The target is the ribonuclease P protein component from Acidobacteriota.

Target sequence: MYADLRLRKHADFQSVYGRSRKQHARQMAYFFAPREDEGTGPRVGLTVGKVMGKAHDRNRIKRRLRAAIRANAALLTSPVDVILHPRRSVLEVEFEKLKADVADVFRAVQRSASRARS

Starting binder sequence: MEMTDDELFEAVNEILDELEERPTEEILFRLVDLIDSVDGPLSNQLSYEIHHPFGDPDEFEDPPTYTPEQEAIRARYVLTVLARLGKALEAIYQ

All structures and binding effects here are computed rather than measured, so they may be mistaken.

## Mutant 1: Val32Phe and Asp62Glu

The starting binder is the first reference. Its Val32, in helix 2, rests against target Val51. Its loop residue Asp62 lies against target Lys9 and His10 and hydrogen-bonds to the backbone of His10 and Ala11. The mutant is expected to be a far weaker binder and is dropped. No reliable binding arrangement emerges. Either larger side chain could crowd its site.

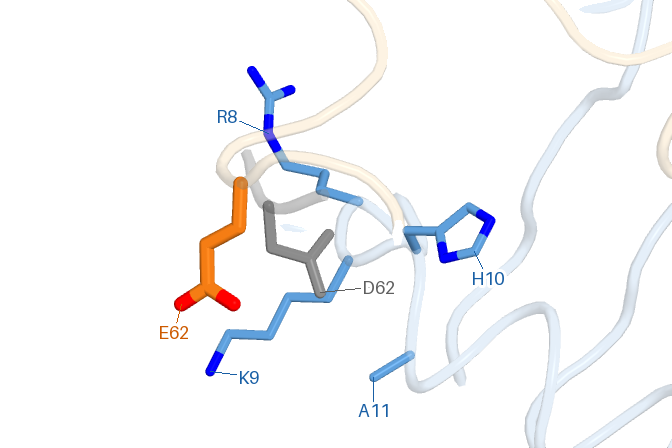
Asp62Glu, with the old side chain gray, the new one orange, and target Arg8, Lys9, His10 and Ala11 blue. Only one of the repeated predictions is pictured each time, with dashes for its possible hydrogen bonds; only those that persist from model to model count as bonds in the text.

## Mutant 2: Leu28Phe and Asp62Glu

The same loop substitution accompanies a change at Leu28, another helix 2 contact with target Val51. This pair is expected to reduce affinity greatly, and its placement is uncertain. The shared Glu62 is one suspect, but both mutants also put a bulky ring where an aliphatic side chain met Val51.

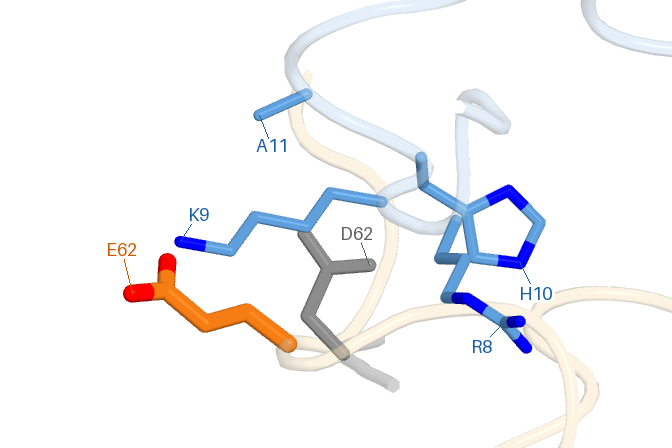
Asp62Glu, overlaid on the reference pose, beside target Lys9, His10 and Ala11.

## Mutant 3: Glu59Asp and Glu90Asp

Binder loop residue Glu59 forms a salt bridge with target Arg66, while Glu90 in helix 4 has no lasting target contact. Shortening both leaves predicted affinity about the same, so the reference stands. Asp59 still reaches Arg66, suggesting that this charge pair tolerates a shorter side chain.

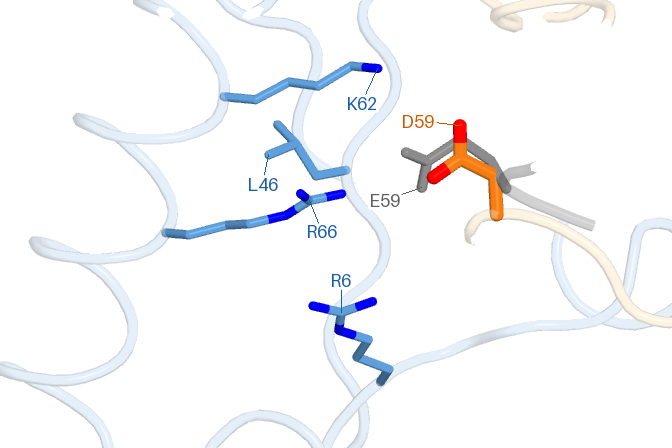
Glu59Asp among target Arg6, Leu46, Lys62 and Arg66.

## Mutant 4: Ser37Tyr and Asp39Trp

Ser37 in binder helix 2 grazes target His24, and Asp39 in the following loop pairs with target Arg21. The substitutions are computed to be strongly unfavorable, with no dependable model of the complex. Two large aromatics may fit poorly here, though their effects cannot be separated.

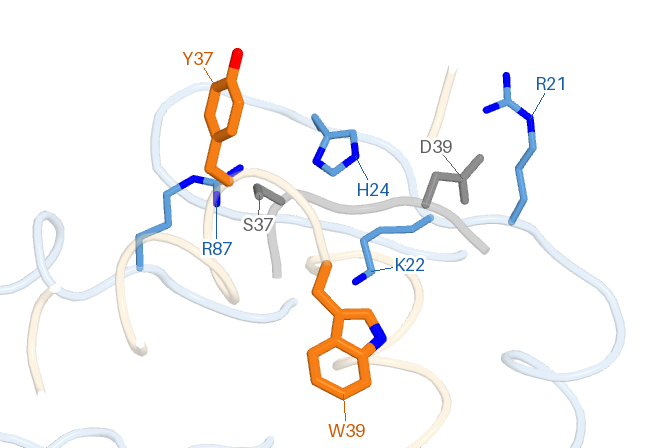
Ser37Tyr and Asp39Trp, overlaid on the reference pose, near target Arg21, Lys22, His24 and Arg87.

## Mutant 5: Asp39Tyr and Asp62Tyr

Tyrosines replace the binder aspartates that engage target Arg21 and the backbone of target His10 and Ala11. The mutant is far inferior by the score and cannot be placed with confidence. A small carboxylate suits the exposed backbone amides at the start of a helix, so losing Asp62 is a plausible cause.

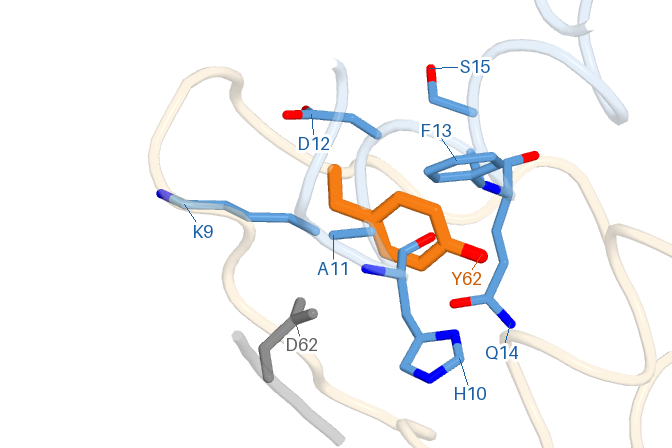
Asp62Tyr, overlaid on the reference pose, beside target residues Lys9 through Ser15.

## Mutant 6: Asp62Thr and Tyr66Phe

Binder Asp62 changes again, now with Tyr66, a loop residue lying against target Gln14. The pair is expected to reduce affinity and is not kept. Phe66 still meets Gln14, but Thr62 only brushes target His10, without the backbone hydrogen bonds. Binder Glu61 also loses its backbone bond to target Arg8, so a loosened loop around position 62 seems the likelier explanation.

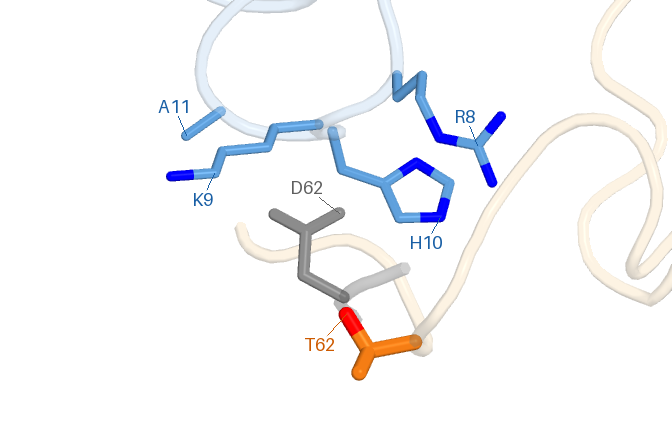
Asp62Thr next to target Arg8, Lys9, His10 and Ala11.

## Mutant 7: Leu28Phe and Ser47Thr

Binder Leu28 touches target Val51, and Ser47 in helix 3 hydrogen-bonds to target Lys22. This mutant is expected to be a weaker binder, and its contacts cannot be assigned reliably. Phe28 has now appeared in two losses, although threonine's extra methyl group could also disturb the bond to Lys22.

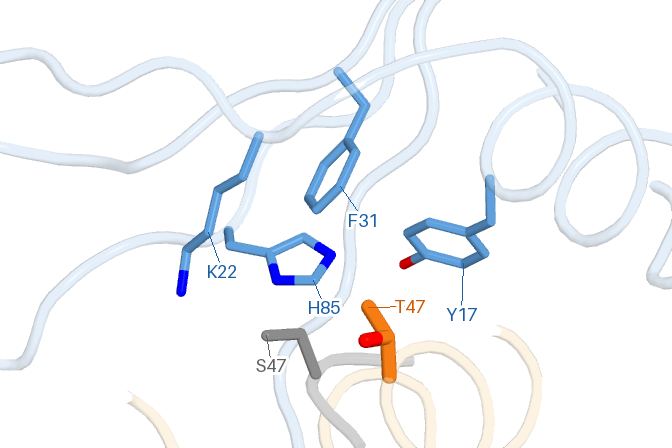
Ser47Thr with target Tyr17, Lys22, Phe31 and His85.

## Mutant 8: Ser43Gln and Glu61Asp

Ser43 in binder helix 3 hydrogen-bonds to target Lys22. Loop residue Glu61 lies against target Arg8 and pairs with it backbone to backbone. The result is computed to be roughly neutral, and the reference stays. Asp61 keeps its contacts and adds a salt bridge to Arg8. Gln43 lets go of Lys22, which forms a salt bridge with binder Asp36. Gains and losses may cancel.

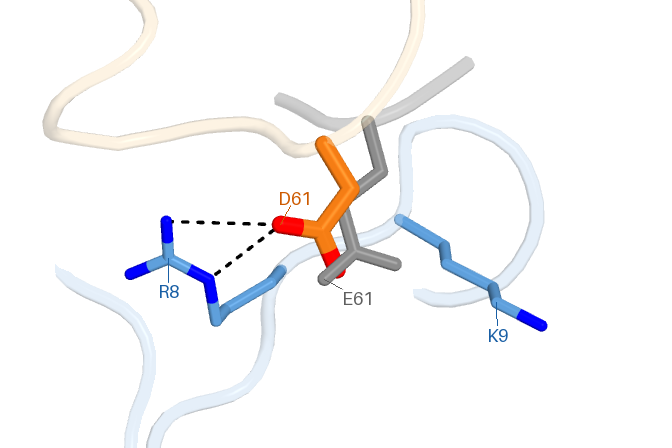
Glu61Asp beside target Arg8 and Lys9.

## Mutant 9: Phe29Glu and Asp62Glu

Phe29 in binder helix 2 covers target Met52, Gly53 and Arg88, while Asp62 holds the backbone of target His10 and Ala11. Expected affinity hardly changes, and neither substitution is kept. Glu29 makes no stable contact, but binder Glu25 gains a salt bridge to Arg88. Glu62 touches target Lys9 and bonds to His10 through its own backbone. Glu62 is thus tolerable in this setting, which shifts suspicion in mutants 1 and 2 toward the phenylalanines.

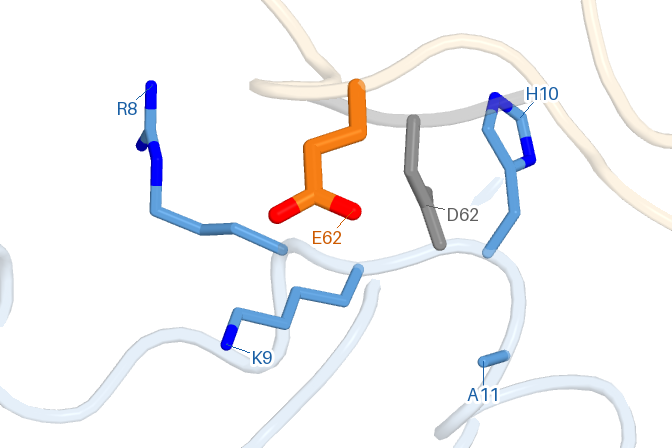
Asp62Glu alongside target Arg8, Lys9, His10 and Ala11.

## Mutant 10: Glu59Asp and Glu61Asp

The binder glutamates that meet target Arg66 and Arg8 are shortened together. The mutant is about level by the score and does not replace the reference. The backbone of Asp59 now bonds to Arg8, and Asp61 leans on target Lys9. The loop apparently trades partners without net benefit.

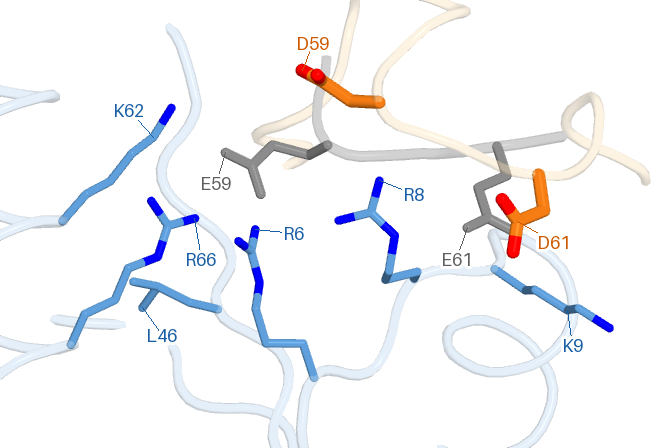
Glu59Asp and Glu61Asp near target Arg6, Arg8, Lys9, Lys62 and Arg66.

## Mutant 11: Asp39Trp and Pro53Gln

Binder Asp39 pairs with target Arg21, and Pro53 in helix 3 skims target Val48 and Gly49. Predicted binding is essentially unchanged, so the reference holds. Gln53 finds no steady partner. Trp39 lies along target Arg21 and Lys22 and hydrogen-bonds to the Ser20 backbone, perhaps making up for the salt bridge. This points to Tyr37, or the combination, as the problem in mutant 4.

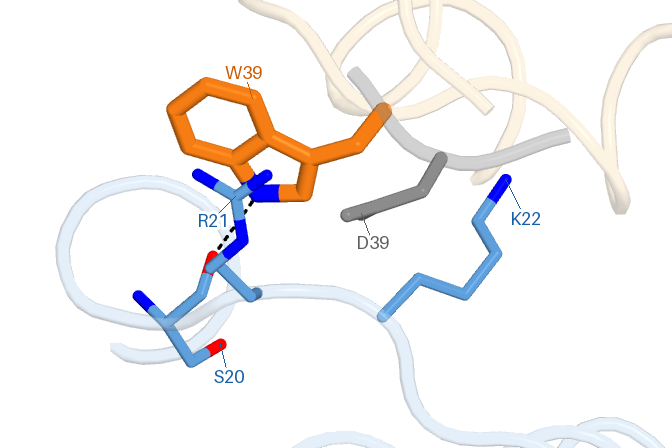
Asp39Trp with target Ser20, Arg21 and Lys22.

## Mutant 12: Glu25Thr and Phe60Val

Glu25 in binder helix 2 just reaches target Gly53 and Lys54, whereas loop residue Phe60 nestles against target Lys9, His10 and Phe13. The pair is computed to be unfavorable and gives no trustworthy bound structure. Valine is probably too small to replace the ring, though Thr25 may contribute.

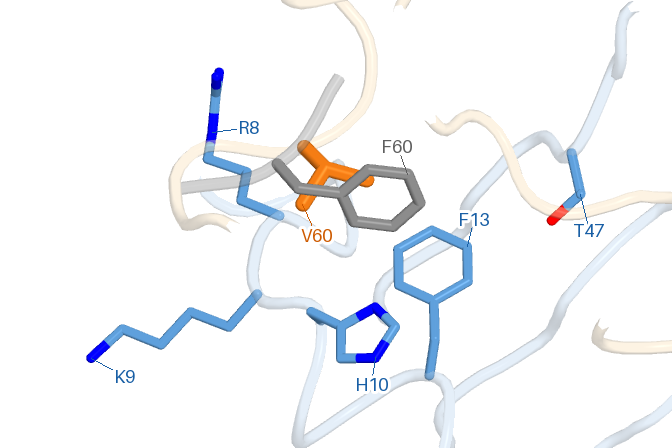
Phe60Val among target Arg8, Lys9, His10, Phe13 and Thr47.

## Mutant 13: Glu49Asp and Pro63Gln

Glu49 in binder helix 3 has no persistent target contact, and loop residue Pro63 only grazes target His10. The mutant is expected to be a far stronger binder and becomes the reference.

Neither new side chain adds a contact. Elsewhere, binder Asp36, Asn44 and His51 gain hydrogen bonds with target Lys22, Tyr17 and Gly49, respectively. Binder Asp39 loses its salt bridge, Ser47 its bond to Lys22, and Asn44 its contact with target Phe31. Removing proline may let the loop settle differently, but the contacts do not clearly explain so large a gain, and neither substitution can be credited alone.

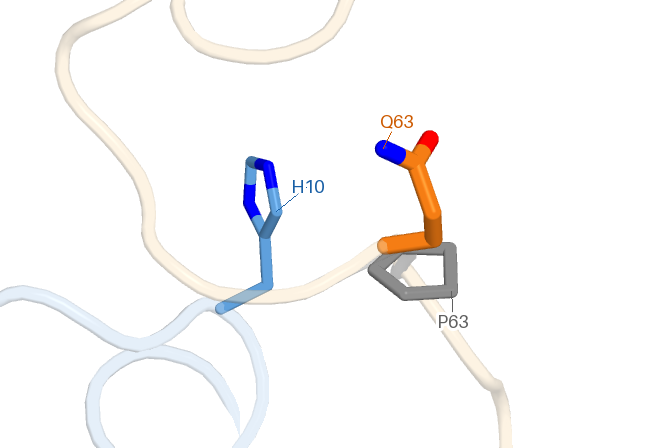
Pro63Gln beside target His10.

## Mutant 14: Glu59Asp and Thr65Val

In the new reference, Glu59 pairs with target Lys62, and the backbone of loop residue Thr65 bonds to target Gln14. The mutant is inferior by the score and is discarded. Yet Asp59 forms salt bridges with target Arg6, Lys62 and Arg66, and Val65 keeps the backbone bond, so these contacts do not explain the loss. Since Asp59 appeared earlier in neutral mutants, the missing threonine hydroxyl may matter.

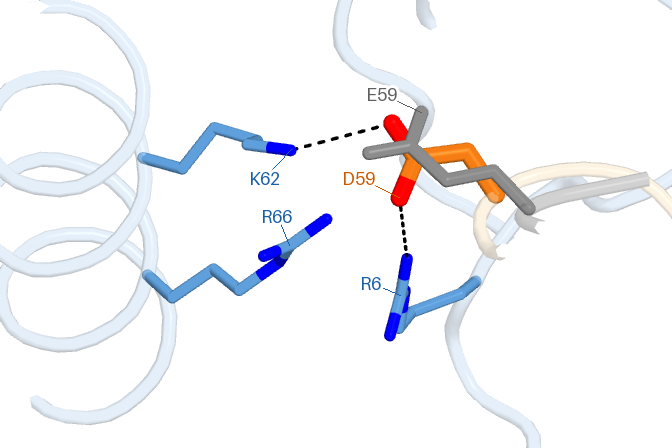
Glu59Asp with target Arg6, Lys62 and Arg66.

## Mutant 15: His51Leu and Phe60Val

His51 in binder helix 3 fits against target Thr47, Gly49, Val51 and Met52 and hydrogen-bonds to the Gly49 backbone. Binder Phe60 covers target Lys9, His10 and Phe13. Replacing both is expected to reduce affinity sharply. Leu51 has only a backbone bond to Gly49, Val60 makes glancing contacts, and binder Asn44 loses its hydrogen bonds. The aliphatic replacements seem unable to reproduce the packing of the rings.

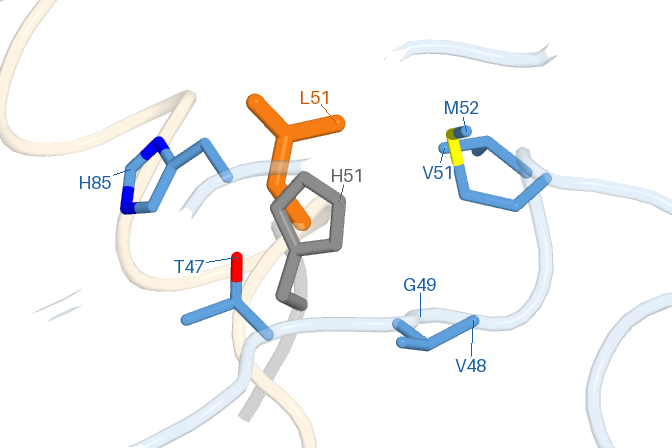
His51Leu near target Thr47, Gly49, Val51, Met52 and His85.

## Mutant 16: Pro53Thr and Gln63Glu

In the reference, still mutant 13, Pro53 has no steady target contact and Gln63 brushes target His10. The substitutions are expected to enhance affinity, and both are kept. Contacts at these positions are unchanged, but binder Phe54 gains a backbone-to-backbone hydrogen bond with target Lys50. Replacing proline may free the neighboring backbone, and Glu63 may suit the target's positively charged surface.

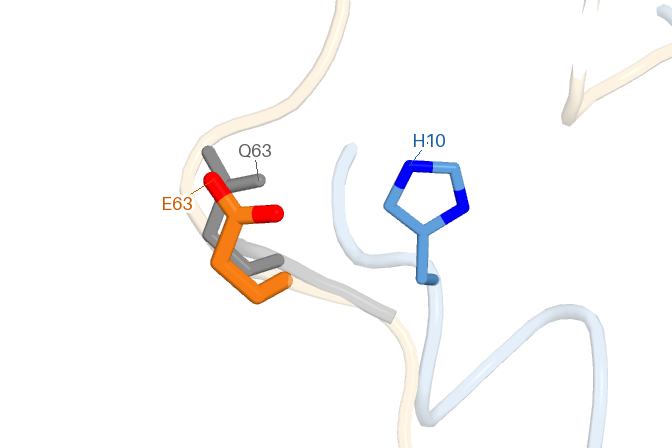
Gln63Glu next to target His10.

## What the predictions favor

The best design is mutant 16, which carries Glu49Asp, Pro53Thr and Pro63Glu relative to the start. It is expected to be a far stronger binder than the starting design, and its interface is modelled with confidence.

Final sequence: MEMTDDELFEAVNEILDELEERPTEEILFRLVDLIDSVDGPLSNQLSYDIHHTFGDPDEFEDEPTYTPEQEAIRARYVLTVLARLGKALEAIYQ

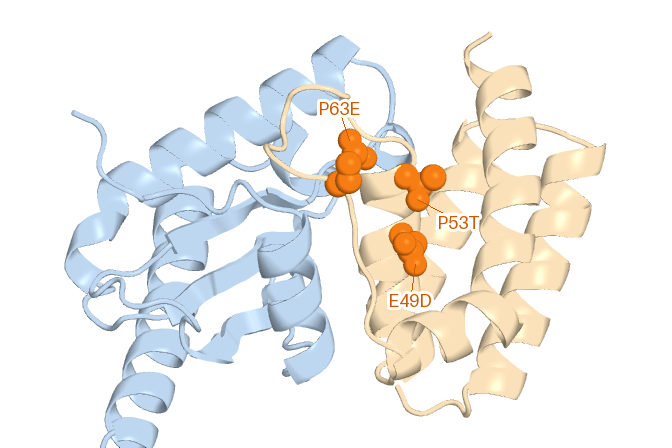
The final complex, with the target pale blue, the binder pale orange, and side chains that differ from the start as orange spheres.

The predictions favor a hydrophobic patch around target Val51, formed by binder Leu28, Val32, Ile50, Leu85 and Leu89. They also favor rings at two binder positions: His51, which both packs and hydrogen-bonds around target Gly49, and Phe60, against target His10 and Phe13. Binder Asp62 supplies a small carboxylate for the backbone of target His10 and Ala11. Acidic Asp36, Asp56 and Glu59 on the binder complement target Arg87 and Lys62, while backbone groups near the end of helix 2 hold target Lys22.

On the binder, the changes to avoid appear to be phenylalanine at 28 or 32, paired aromatics at 37 and 39, aliphatic replacements for the rings at 51 and 60, and loss of the acid at 62. Extra salt bridges alone do not ensure a predicted gain. Both improvements replace a proline at the edge of the interface with a polar residue and leave the main contact residues in place. Because every substitution came paired with another, these preferences for single positions remain inferences.